Interviewer: The target is a DUF2267 domain-containing protein from the Asgard group: MTTKITSLDSSVHTTVEWMRDIQKELGWDDEERTYAATKAALHGIRDRLPVTEAVQFSAHLPMVLKGVYFQSYQPDETPKKIRNRDEFLNYIKDNFDQGPLDPETILMALLKVYKQRTKSTGELKDIEAILPEDLRGLFTKVIKD

The starting minibinder is: SKVSEEDMTELIKAFLKAKEEGKSEEEIVEILKKKLEEFGIEIGSGYVKMIYDFLKEYVAANQ

Folding the sequences together gives this model.
Amino acid sequence: MTTKITSLDSSVHTTVEWMRDIQKELGWDDEERTYAATKAALHGIRDRLPVTEAVQFSAHLPMVLKGVYFQSYQPDETPKKIRNRDEFLNYIKDNFDQGPLDPETILMALLKVYKQRTKSTGELKDIEAILPEDLRGLFTKVIKD
Amino acid sequence: SKVSEEDMTELIKAFLKAKEEGKSEEEIVEILKKKLEEFGIEIGSGYVKMIYDFLKEYVAANQ
């Protein structure tokens, strides 16, 4: 508890910074919508990846956001059978409960902030390498920026 | 980091007390918001909801 609490205090501040960056990237003025959209995108990435890659992606998340990422995770049901770009984006959209969503917009905002905050493309390149061609382009664009 | 170990302990205690008292999610979010403001973290209820969701899972995992 105490050791986890110490890590937790720095993670609250850092997670708020990530959320503010994502919100700014989206141009939205709605915290609840930003949180819901970020959660949907994180769960989409988590569920498309084999367990090993999903865990590796999470290693760079601040603890509070990592906790959100692992909410209701069912690794025995992953990777989800998502074969192309449109299916992946629809999976994200279907996990969003705050009305209309452009799922590509939130995915790109999340990945851009992930890259900026972690100062690394190594994990994004690992994910790109295991995805089918039609799906990997979403990650290639962020990596090359 | 502005948030101390003692501050997080207070946050968790406030969450647990409110949950034991049967307060609603909305009431607990407001309590947490006030506590976070005391720690120098000024965010709206939307991001406080994120912290609430995390604490709910954190406590469940430790029961």

Designer: All structures and binding effects here are computed, not measured, and would need experimental confirmation.

Interviewer: With the starting binder as the reference, is p.Tyr47Trp/p.Met50Leu/p.Glu57Ile affinity-enhancing, affinity-reducing or affinity-neutral?

Designer: Affinity-reducing, by prediction. Binder Tyr47 hydrogen-bonds to the target's Gln23 and Met19 backbone. Tryptophan fills the same site without those bonds, though it bonds to target Glu31. Binder Leu50 adds target Val68 and binder Ile57 settles against target Gln71, but backbone bonds to target Arg20 and Glu31 disappear.

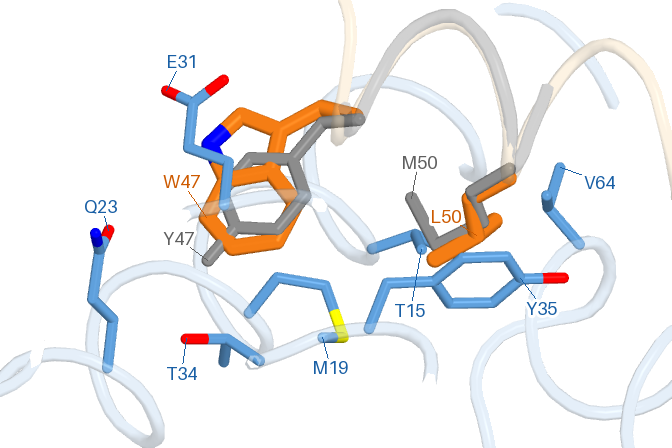
Binder edits p.Tyr47Trp/p.Met50Leu, with old side chains gray, new ones orange, and target residues including Met19, Gln23, Glu31 and Tyr35 blue. Only one of the repeated predictions is pictured each time, with dashes for its possible hydrogen bonds; the description keeps to bonds found in a majority of the models.

Interviewer: Is the p.Ile41Leu/p.Tyr58Trp mutant a poorer binder than the reference?

Designer: No, it is predicted to be about equivalent, so the reference stays. Binder Leu41 leans on target Val16, while position 58 trades target Met1 and Lys4 for Thr3 and Ile5. Lost packing against target Asp9 and Tyr35 may offset any gain.

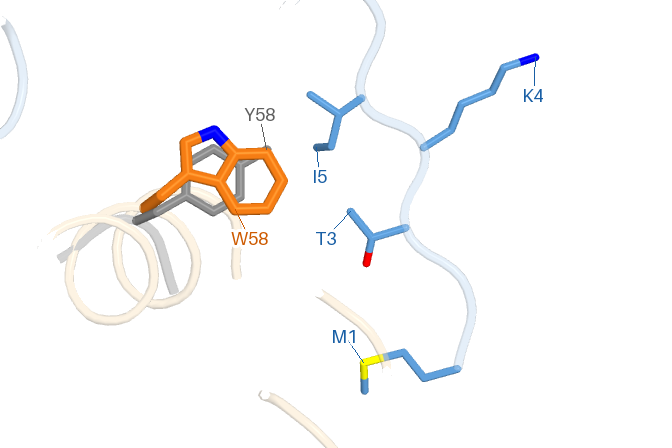
Edit p.Tyr58Trp beside target Met1, Thr3, Lys4 and Ile5.

Interviewer: Should I expect p.Ser4Thr/p.Glu37Lys/p.Ser45Lys/p.Glu57Ile to boost binding?

Designer: Yes, a boost is predicted, and this becomes the reference. Ile57, in the binder's third helix, rests against target Gln71, which glutamate only grazes. The other edited residues make little or no contact, and binder Glu5 lets go of target Ile5 and Thr6. The added packing may help, but no edit is isolated.

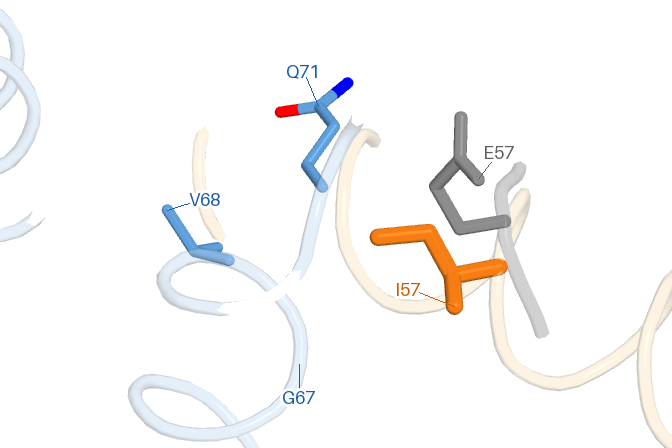
Edit p.Glu57Ile beside target Gly67, Val68 and Gln71.

Interviewer: In which direction does p.Thr4Tyr/p.Met8Val/p.Gly44Val/p.Asp53Trp push binding?

Designer: Sharply downward in the prediction, with no reliable placement of the binder. In the reference, binder Met8 lies against target Leu8, Asp9 and Val12, while binder Gly44 and Asp53 hydrogen-bond to target Glu31 and Tyr35 respectively. Valine may be too short at 8 or too rigid in the loop at 44.

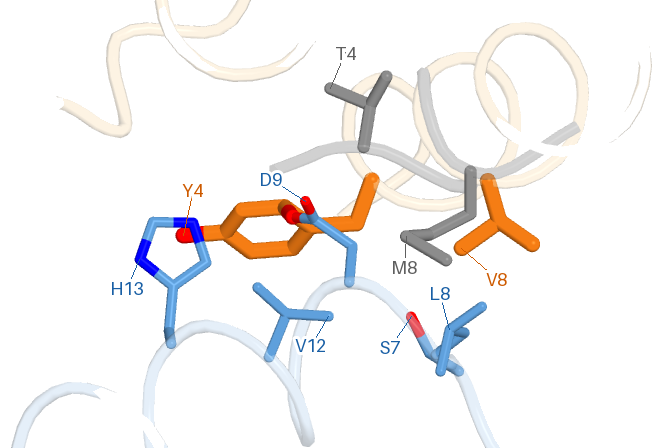
Edits p.Met8Val/p.Thr4Tyr near target Leu8, Asp9 and Val12.

Interviewer: True or false: p.Tyr47Trp/p.Met50Leu would boost affinity.

Designer: False; computed affinity falls steeply. Position 47 again loses its hydrogen bonds to target Met19 and Gln23, while position 50 gains target Val68. The binder's first helix also loses a bond to target Asp9 and contact with target Val12. Neither edit can be blamed alone.

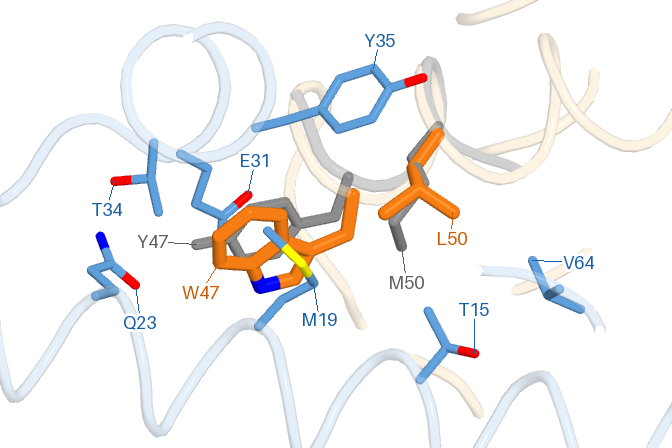
Edits p.Tyr47Trp/p.Met50Leu among target Thr15, Met19, Gln23 and Tyr35.

Interviewer: How would you categorise p.Lys49Gln/p.Phe54Ile/p.Ile57Phe/p.Tyr58Asp?

Designer: Strongly affinity-reducing, as modelled. Binder Phe54 spans target Leu8, Met63, Val64 and Gly67, whereas isoleucine reaches only Gly67 and Val68. Binder positions 57 and 58 lose their hold on target Gln71 and Leu8. Uncovering this largely hydrophobic patch is a plausible cost.

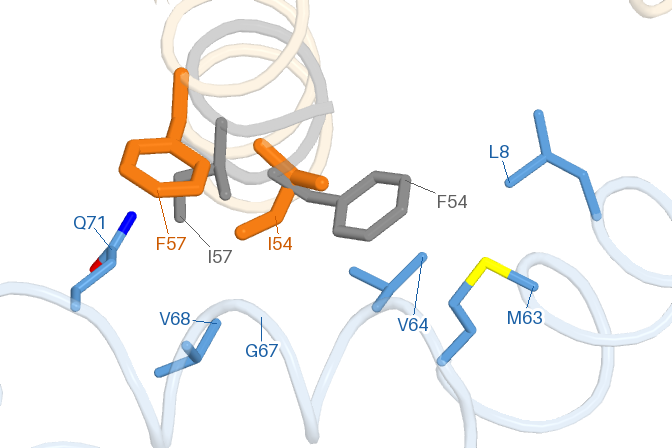
Edits p.Phe54Ile/p.Ile57Phe near target Leu8, Val64, Gly67 and Gln71.

Interviewer: Does p.Tyr47Val/p.Met50Phe make a poorer binder?

Designer: Yes, a far poorer one is predicted, and its position is uncertain. Valine cannot reproduce the reach or side-chain hydrogen bonds of binder Tyr47. A rigid ring may also crowd the space that flexible binder Met50 occupies among target Thr15, Met19 and Tyr35.

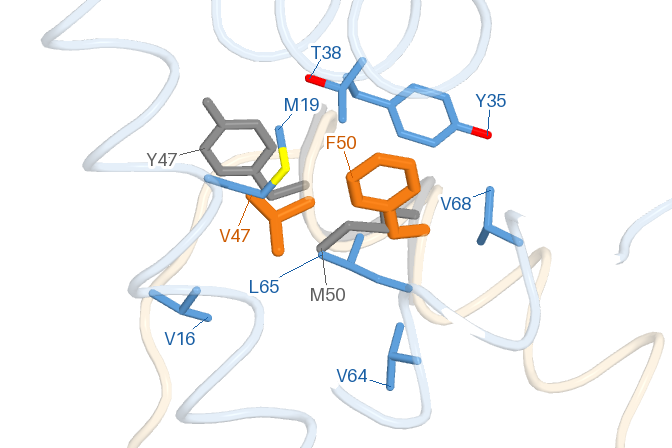
Edits p.Met50Phe/p.Tyr47Val near target Val16, Met19, Tyr35 and Val68.

Interviewer: Should I expect a boost from p.Ile41Lys/p.Asp53Met/p.Tyr58Met?

Designer: No, expect a large decline. The modelled complex is too uncertain to explain it. Methionine would presumably give up the hydrogen bond from binder Asp53 to target Tyr35, and at binder position 58 it removes a ring lying against target Leu8.

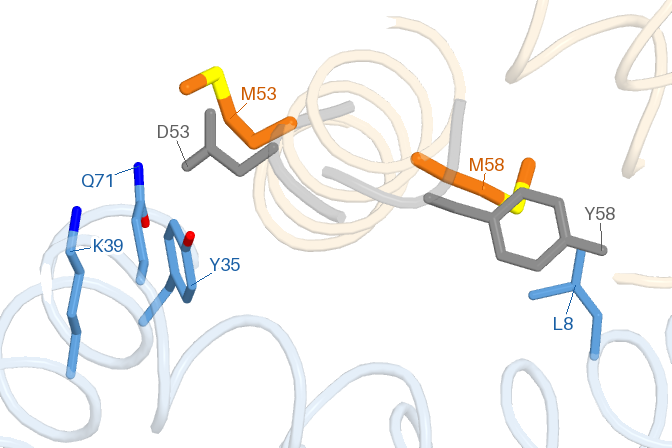
Edits p.Asp53Met/p.Tyr58Met near target Leu8, Tyr35, Lys39 and Gln71.

Interviewer: Which way does p.Val3Leu/p.Met8Leu/p.Lys45Glu/p.Tyr47His move binding?

Designer: Far downward, by prediction, with no trustworthy arrangement to inspect. Histidine may be too short to bridge target Met19 and Gln23 as binder Tyr47 does, and binder Glu45 would put negative charge near target Glu31. Both explanations are conjecture.

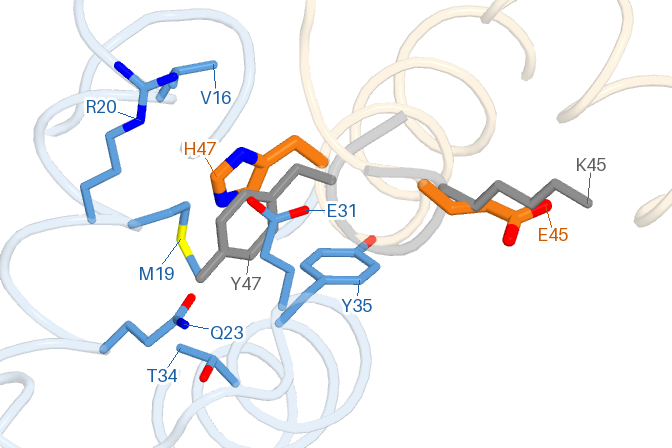
Edits p.Tyr47His/p.Lys45Glu near target Met19, Gln23 and Glu31.

Interviewer: True or false: p.Glu5Asp/p.Gly46Ala/p.Asp53Gln/p.Ile57Asp would raise affinity.

Designer: False; predicted affinity drops greatly. Binder Ala46 touches target Glu31 and Glu32 but lacks glycine's backbone bond to Glu31. The other edited positions lose bonds to target Asp9 and Tyr35 and packing against target Gln71. Binder Tyr47 also loses its bond to target Met19, so the damage looks widespread.

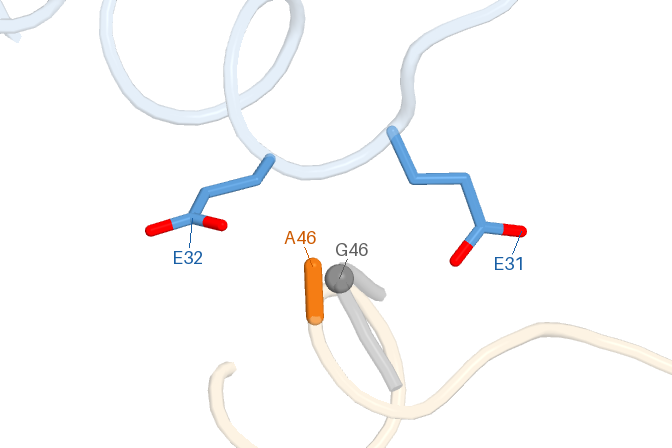
Edit p.Gly46Ala beside target Glu31 and Glu32.

Interviewer: Which category fits p.Val3Leu/p.Ile41Leu/p.Met50Leu?

Designer: Affinity-enhancing in the prediction, so all three edits join the reference. In the binder's opening loop, position 3 moves from target Asp9 to Val12 and His13, with a backbone hydrogen bond to the latter. Binder Leu50 keeps methionine's partners and adds target Val68, while binder Leu41 stays peripheral. Better hydrophobic coverage may outweigh the lost bond from binder Glu5 to target Asp9.

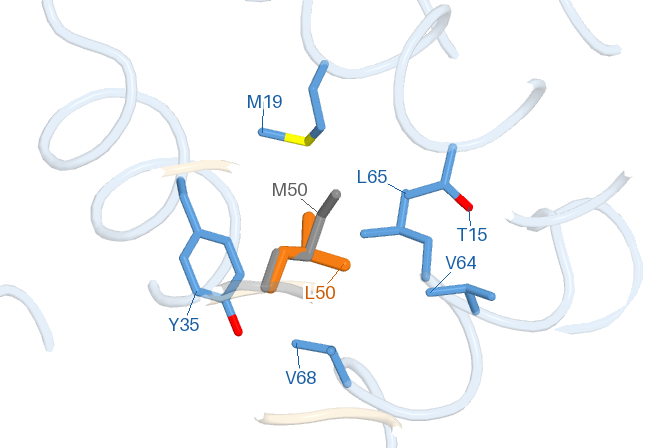
Edit p.Met50Leu among target Thr15, Met19, Tyr35 and Val68.

Interviewer: Is p.Tyr47Val/p.Leu50Phe/p.Ile57Glu a poorer binder than this reference?

Designer: Yes, much poorer as computed, and no dependable binding mode emerges. Valine at binder position 47 with phenylalanine at 50 again fares badly, perhaps underfilling one site while overfilling its neighbour. The isoleucine against target Gln71 is gone too.

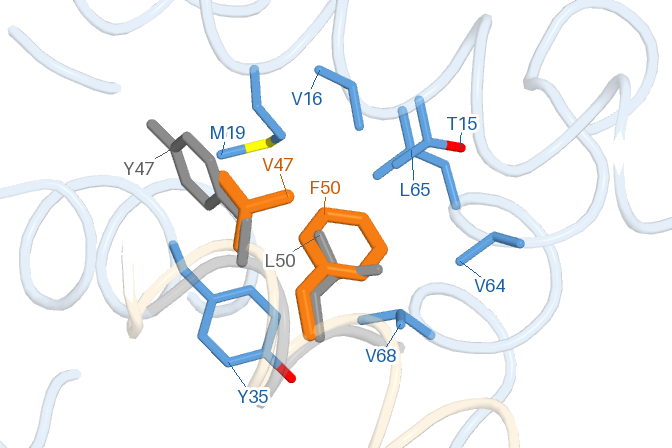
Edits p.Leu50Phe/p.Tyr47Val near target Thr15, Met19, Tyr35 and Val68.

Interviewer: Is p.Met8Arg/p.Gly46His/p.Tyr47Leu/p.Leu50Trp likely to boost binding?

Designer: No, expect a steep decline. The binder shifts, with its Trp50 reaching target Leu65 and its His46 bonding to target Glu32. Binder Leu47 makes none of tyrosine's hydrogen bonds, and binder Arg8 only skims target Leu8. Bonds from binder Leu3 and Asp53 vanish as well, suggesting that the new contacts cost the original fit.

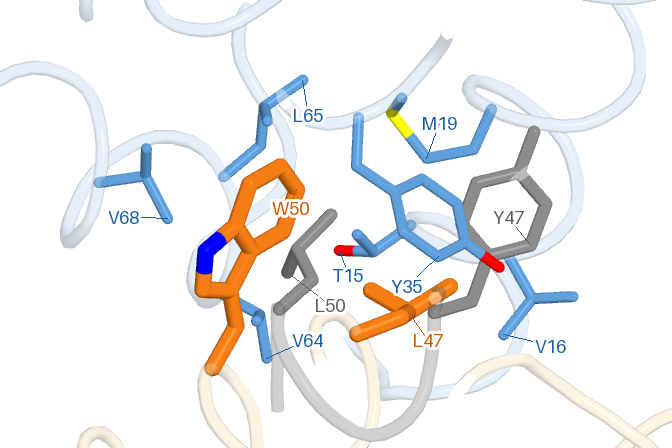
Edits p.Tyr47Leu/p.Leu50Trp among target Val16, Met19, Tyr35 and Leu65.

Interviewer: Where does p.Tyr47Trp/p.Phe54Leu/p.Ile57Phe push binding?

Designer: Strongly downward, according to a prediction that cannot settle where the binder sits. Leucine may cover target Leu8, Val64 and Gly67 less well than binder Phe54 does, but there are no reliable contacts to separate the edits.

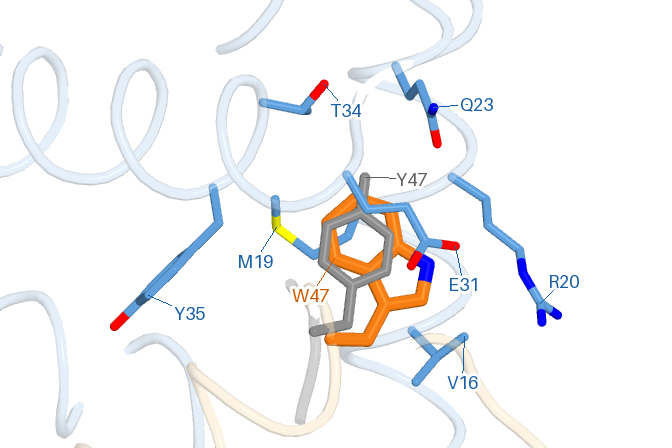
Edit p.Tyr47Trp near target Met19, Gln23, Glu31 and Tyr35.

Interviewer: True or false: p.Tyr47Trp/p.Val48Thr would boost affinity.

Designer: True, predicted affinity goes up, and this is the new reference. Binder Trp47 gives up the bonds to target Met19 and Gln23 but lies against both, keeps the backbone bond to target Glu31 and adds a side-chain bond there. Binder Lys45 gains a salt bridge with target Glu32.

The earlier Trp47 mutants with readable contacts lack that backbone bond, so tryptophan's value may depend on its surroundings. Binder position 48 has no steady target contact before or after, which leaves its contribution unexplained.

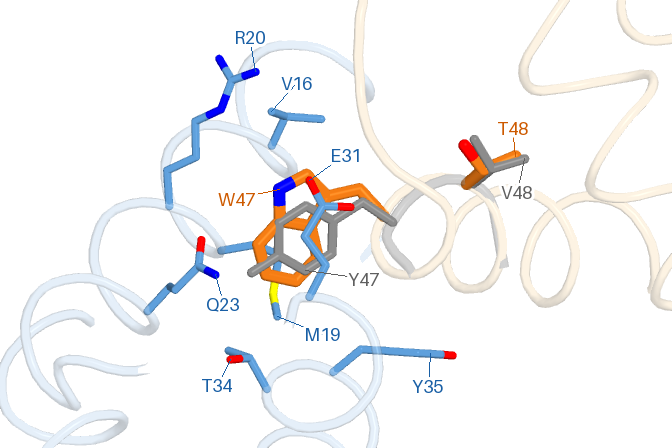
Edits p.Tyr47Trp/p.Val48Thr with target Met19, Gln23, Glu31, Thr34 and Tyr35.

Interviewer: How do you categorise p.Lys2Ser/p.Leu3Ser?

Designer: Affinity-reducing, as computed. Neither serine holds the target, so the grip of binder Leu3 on target Val12 and His13 is lost, backbone bond included. Small polar side chains probably offer this patch too little. New contacts from binder Leu41 to target His13 and binder Glu42 to target Arg20 apparently do not compensate.

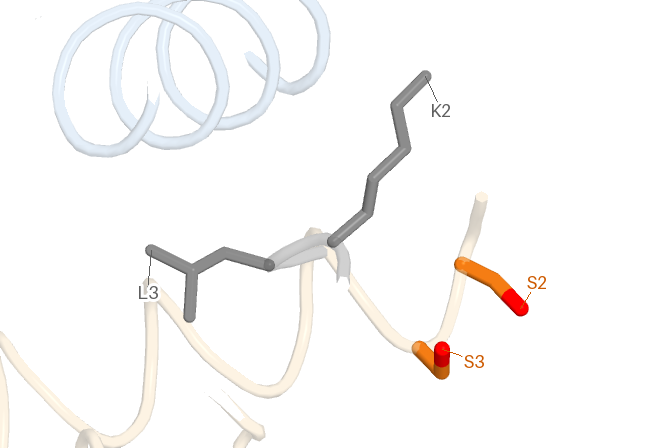
Edits p.Leu3Ser/p.Lys2Ser, with the old binder laid onto the new pose and no target residue close enough to draw.

Interviewer: Is the p.Lys2Met/p.Leu3Arg/p.Glu42Val/p.Leu50Phe mutant a poorer binder?

Designer: Yes, far poorer by prediction, with no credible docked structure. Arginine puts a charge where binder Leu3 meets target Val12 and His13. Every mutant with binder Phe50 ends up similarly uncertain, which hints at crowding, although that edit never comes alone.

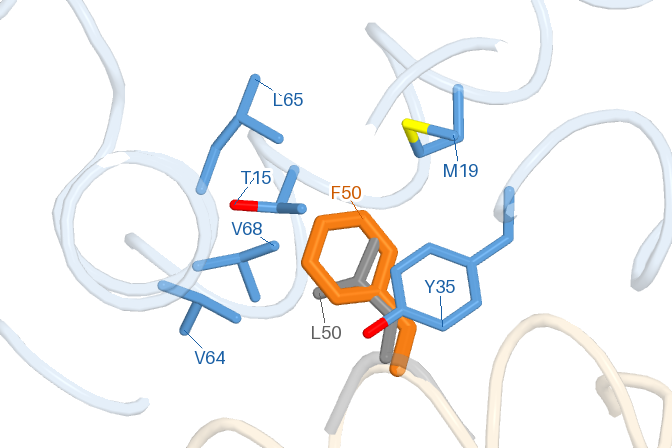
Edit p.Leu50Phe among target Thr15, Met19, Tyr35 and Val68.

Interviewer: Should I expect p.Lys2His/p.Thr4Glu/p.Phe54Thr/p.Lys56His to boost binding?

Designer: No, expect a large decline. Binder Thr54 touches target Val64 and bonds to its backbone, but loses phenylalanine's contacts with target Leu8 and Gly67. The salt bridge from binder Asp53 to target Lys39 also goes. The other edited positions hardly meet the target, so the missing ring is the likeliest cause, though unproven.

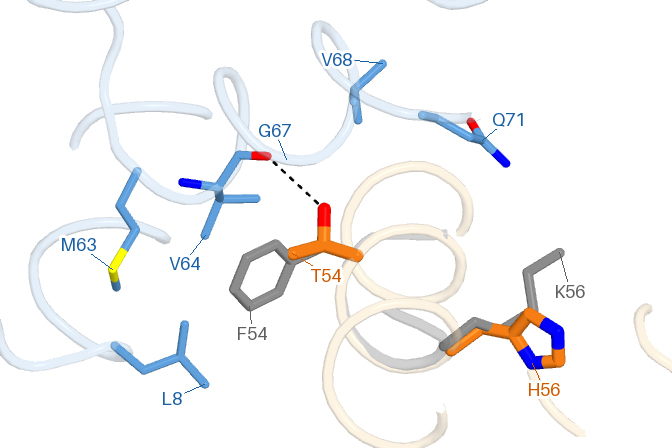
Edits p.Phe54Thr/p.Lys56His near target Leu8, Val64, Gly67 and Gln71.

Interviewer: Which design is best overall?

Designer: The current reference, carrying p.Val3Leu/p.Ser4Thr/p.Glu37Lys/p.Ile41Leu/p.Ser45Lys/p.Tyr47Trp/p.Val48Thr/p.Met50Leu/p.Glu57Ile. It is predicted to bind far better than the starting design, with a confidently modelled interface. Its sequence is: SKLTEEDMTELIKAFLKAKEEGKSEEEIVEILKKKLKEFGLEIGKGWTKLIYDFLKIYVAANQ

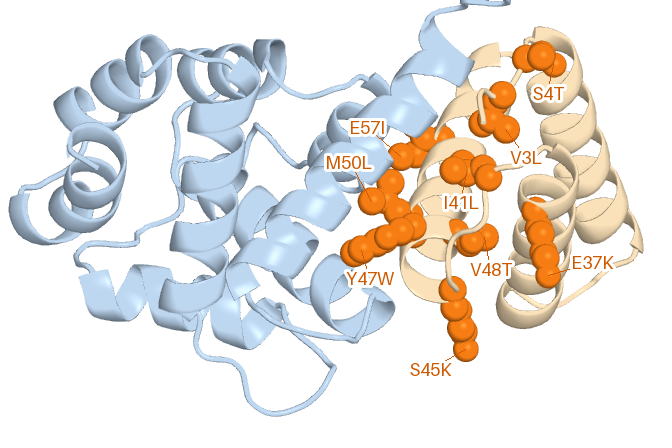
The whole final complex, with the target pale blue, the binder pale orange and side chains that differ from the start as orange spheres.

Interviewer: What does this target want from a binder?

Designer: The predictions favor an interface centred on the binder's third helix. Position 47 suits a large aromatic that can hydrogen-bond among target Met19, Gln23, Glu31 and Tyr35: tyrosine, or tryptophan in the final setting with binder Thr48. Position 50 suits a medium hydrophobic side chain, with leucine reaching target Val68. Binder Phe54 covers target Leu8, Val64 and Gly67, and binder Ile57 meets target Gln71.

Around that core, they favor hydrophobic binder Leu3 and Met8 near target Val12, and glycines at binder positions 44 and 46, whose backbones bond to target Glu31. Complementary charges complete the edge, with binder Lys45 pairing with target Glu32, and binder Asp53 holding target Lys39 while bonding to target Tyr35.

They disfavor mutants with smaller side chains at binder positions 47 or 54, aromatics at 50, polar residues at 3, or replacements for Met8, Asp53 or those glycines. Because every mutant combines edits, these preferences remain inferences about individual positions.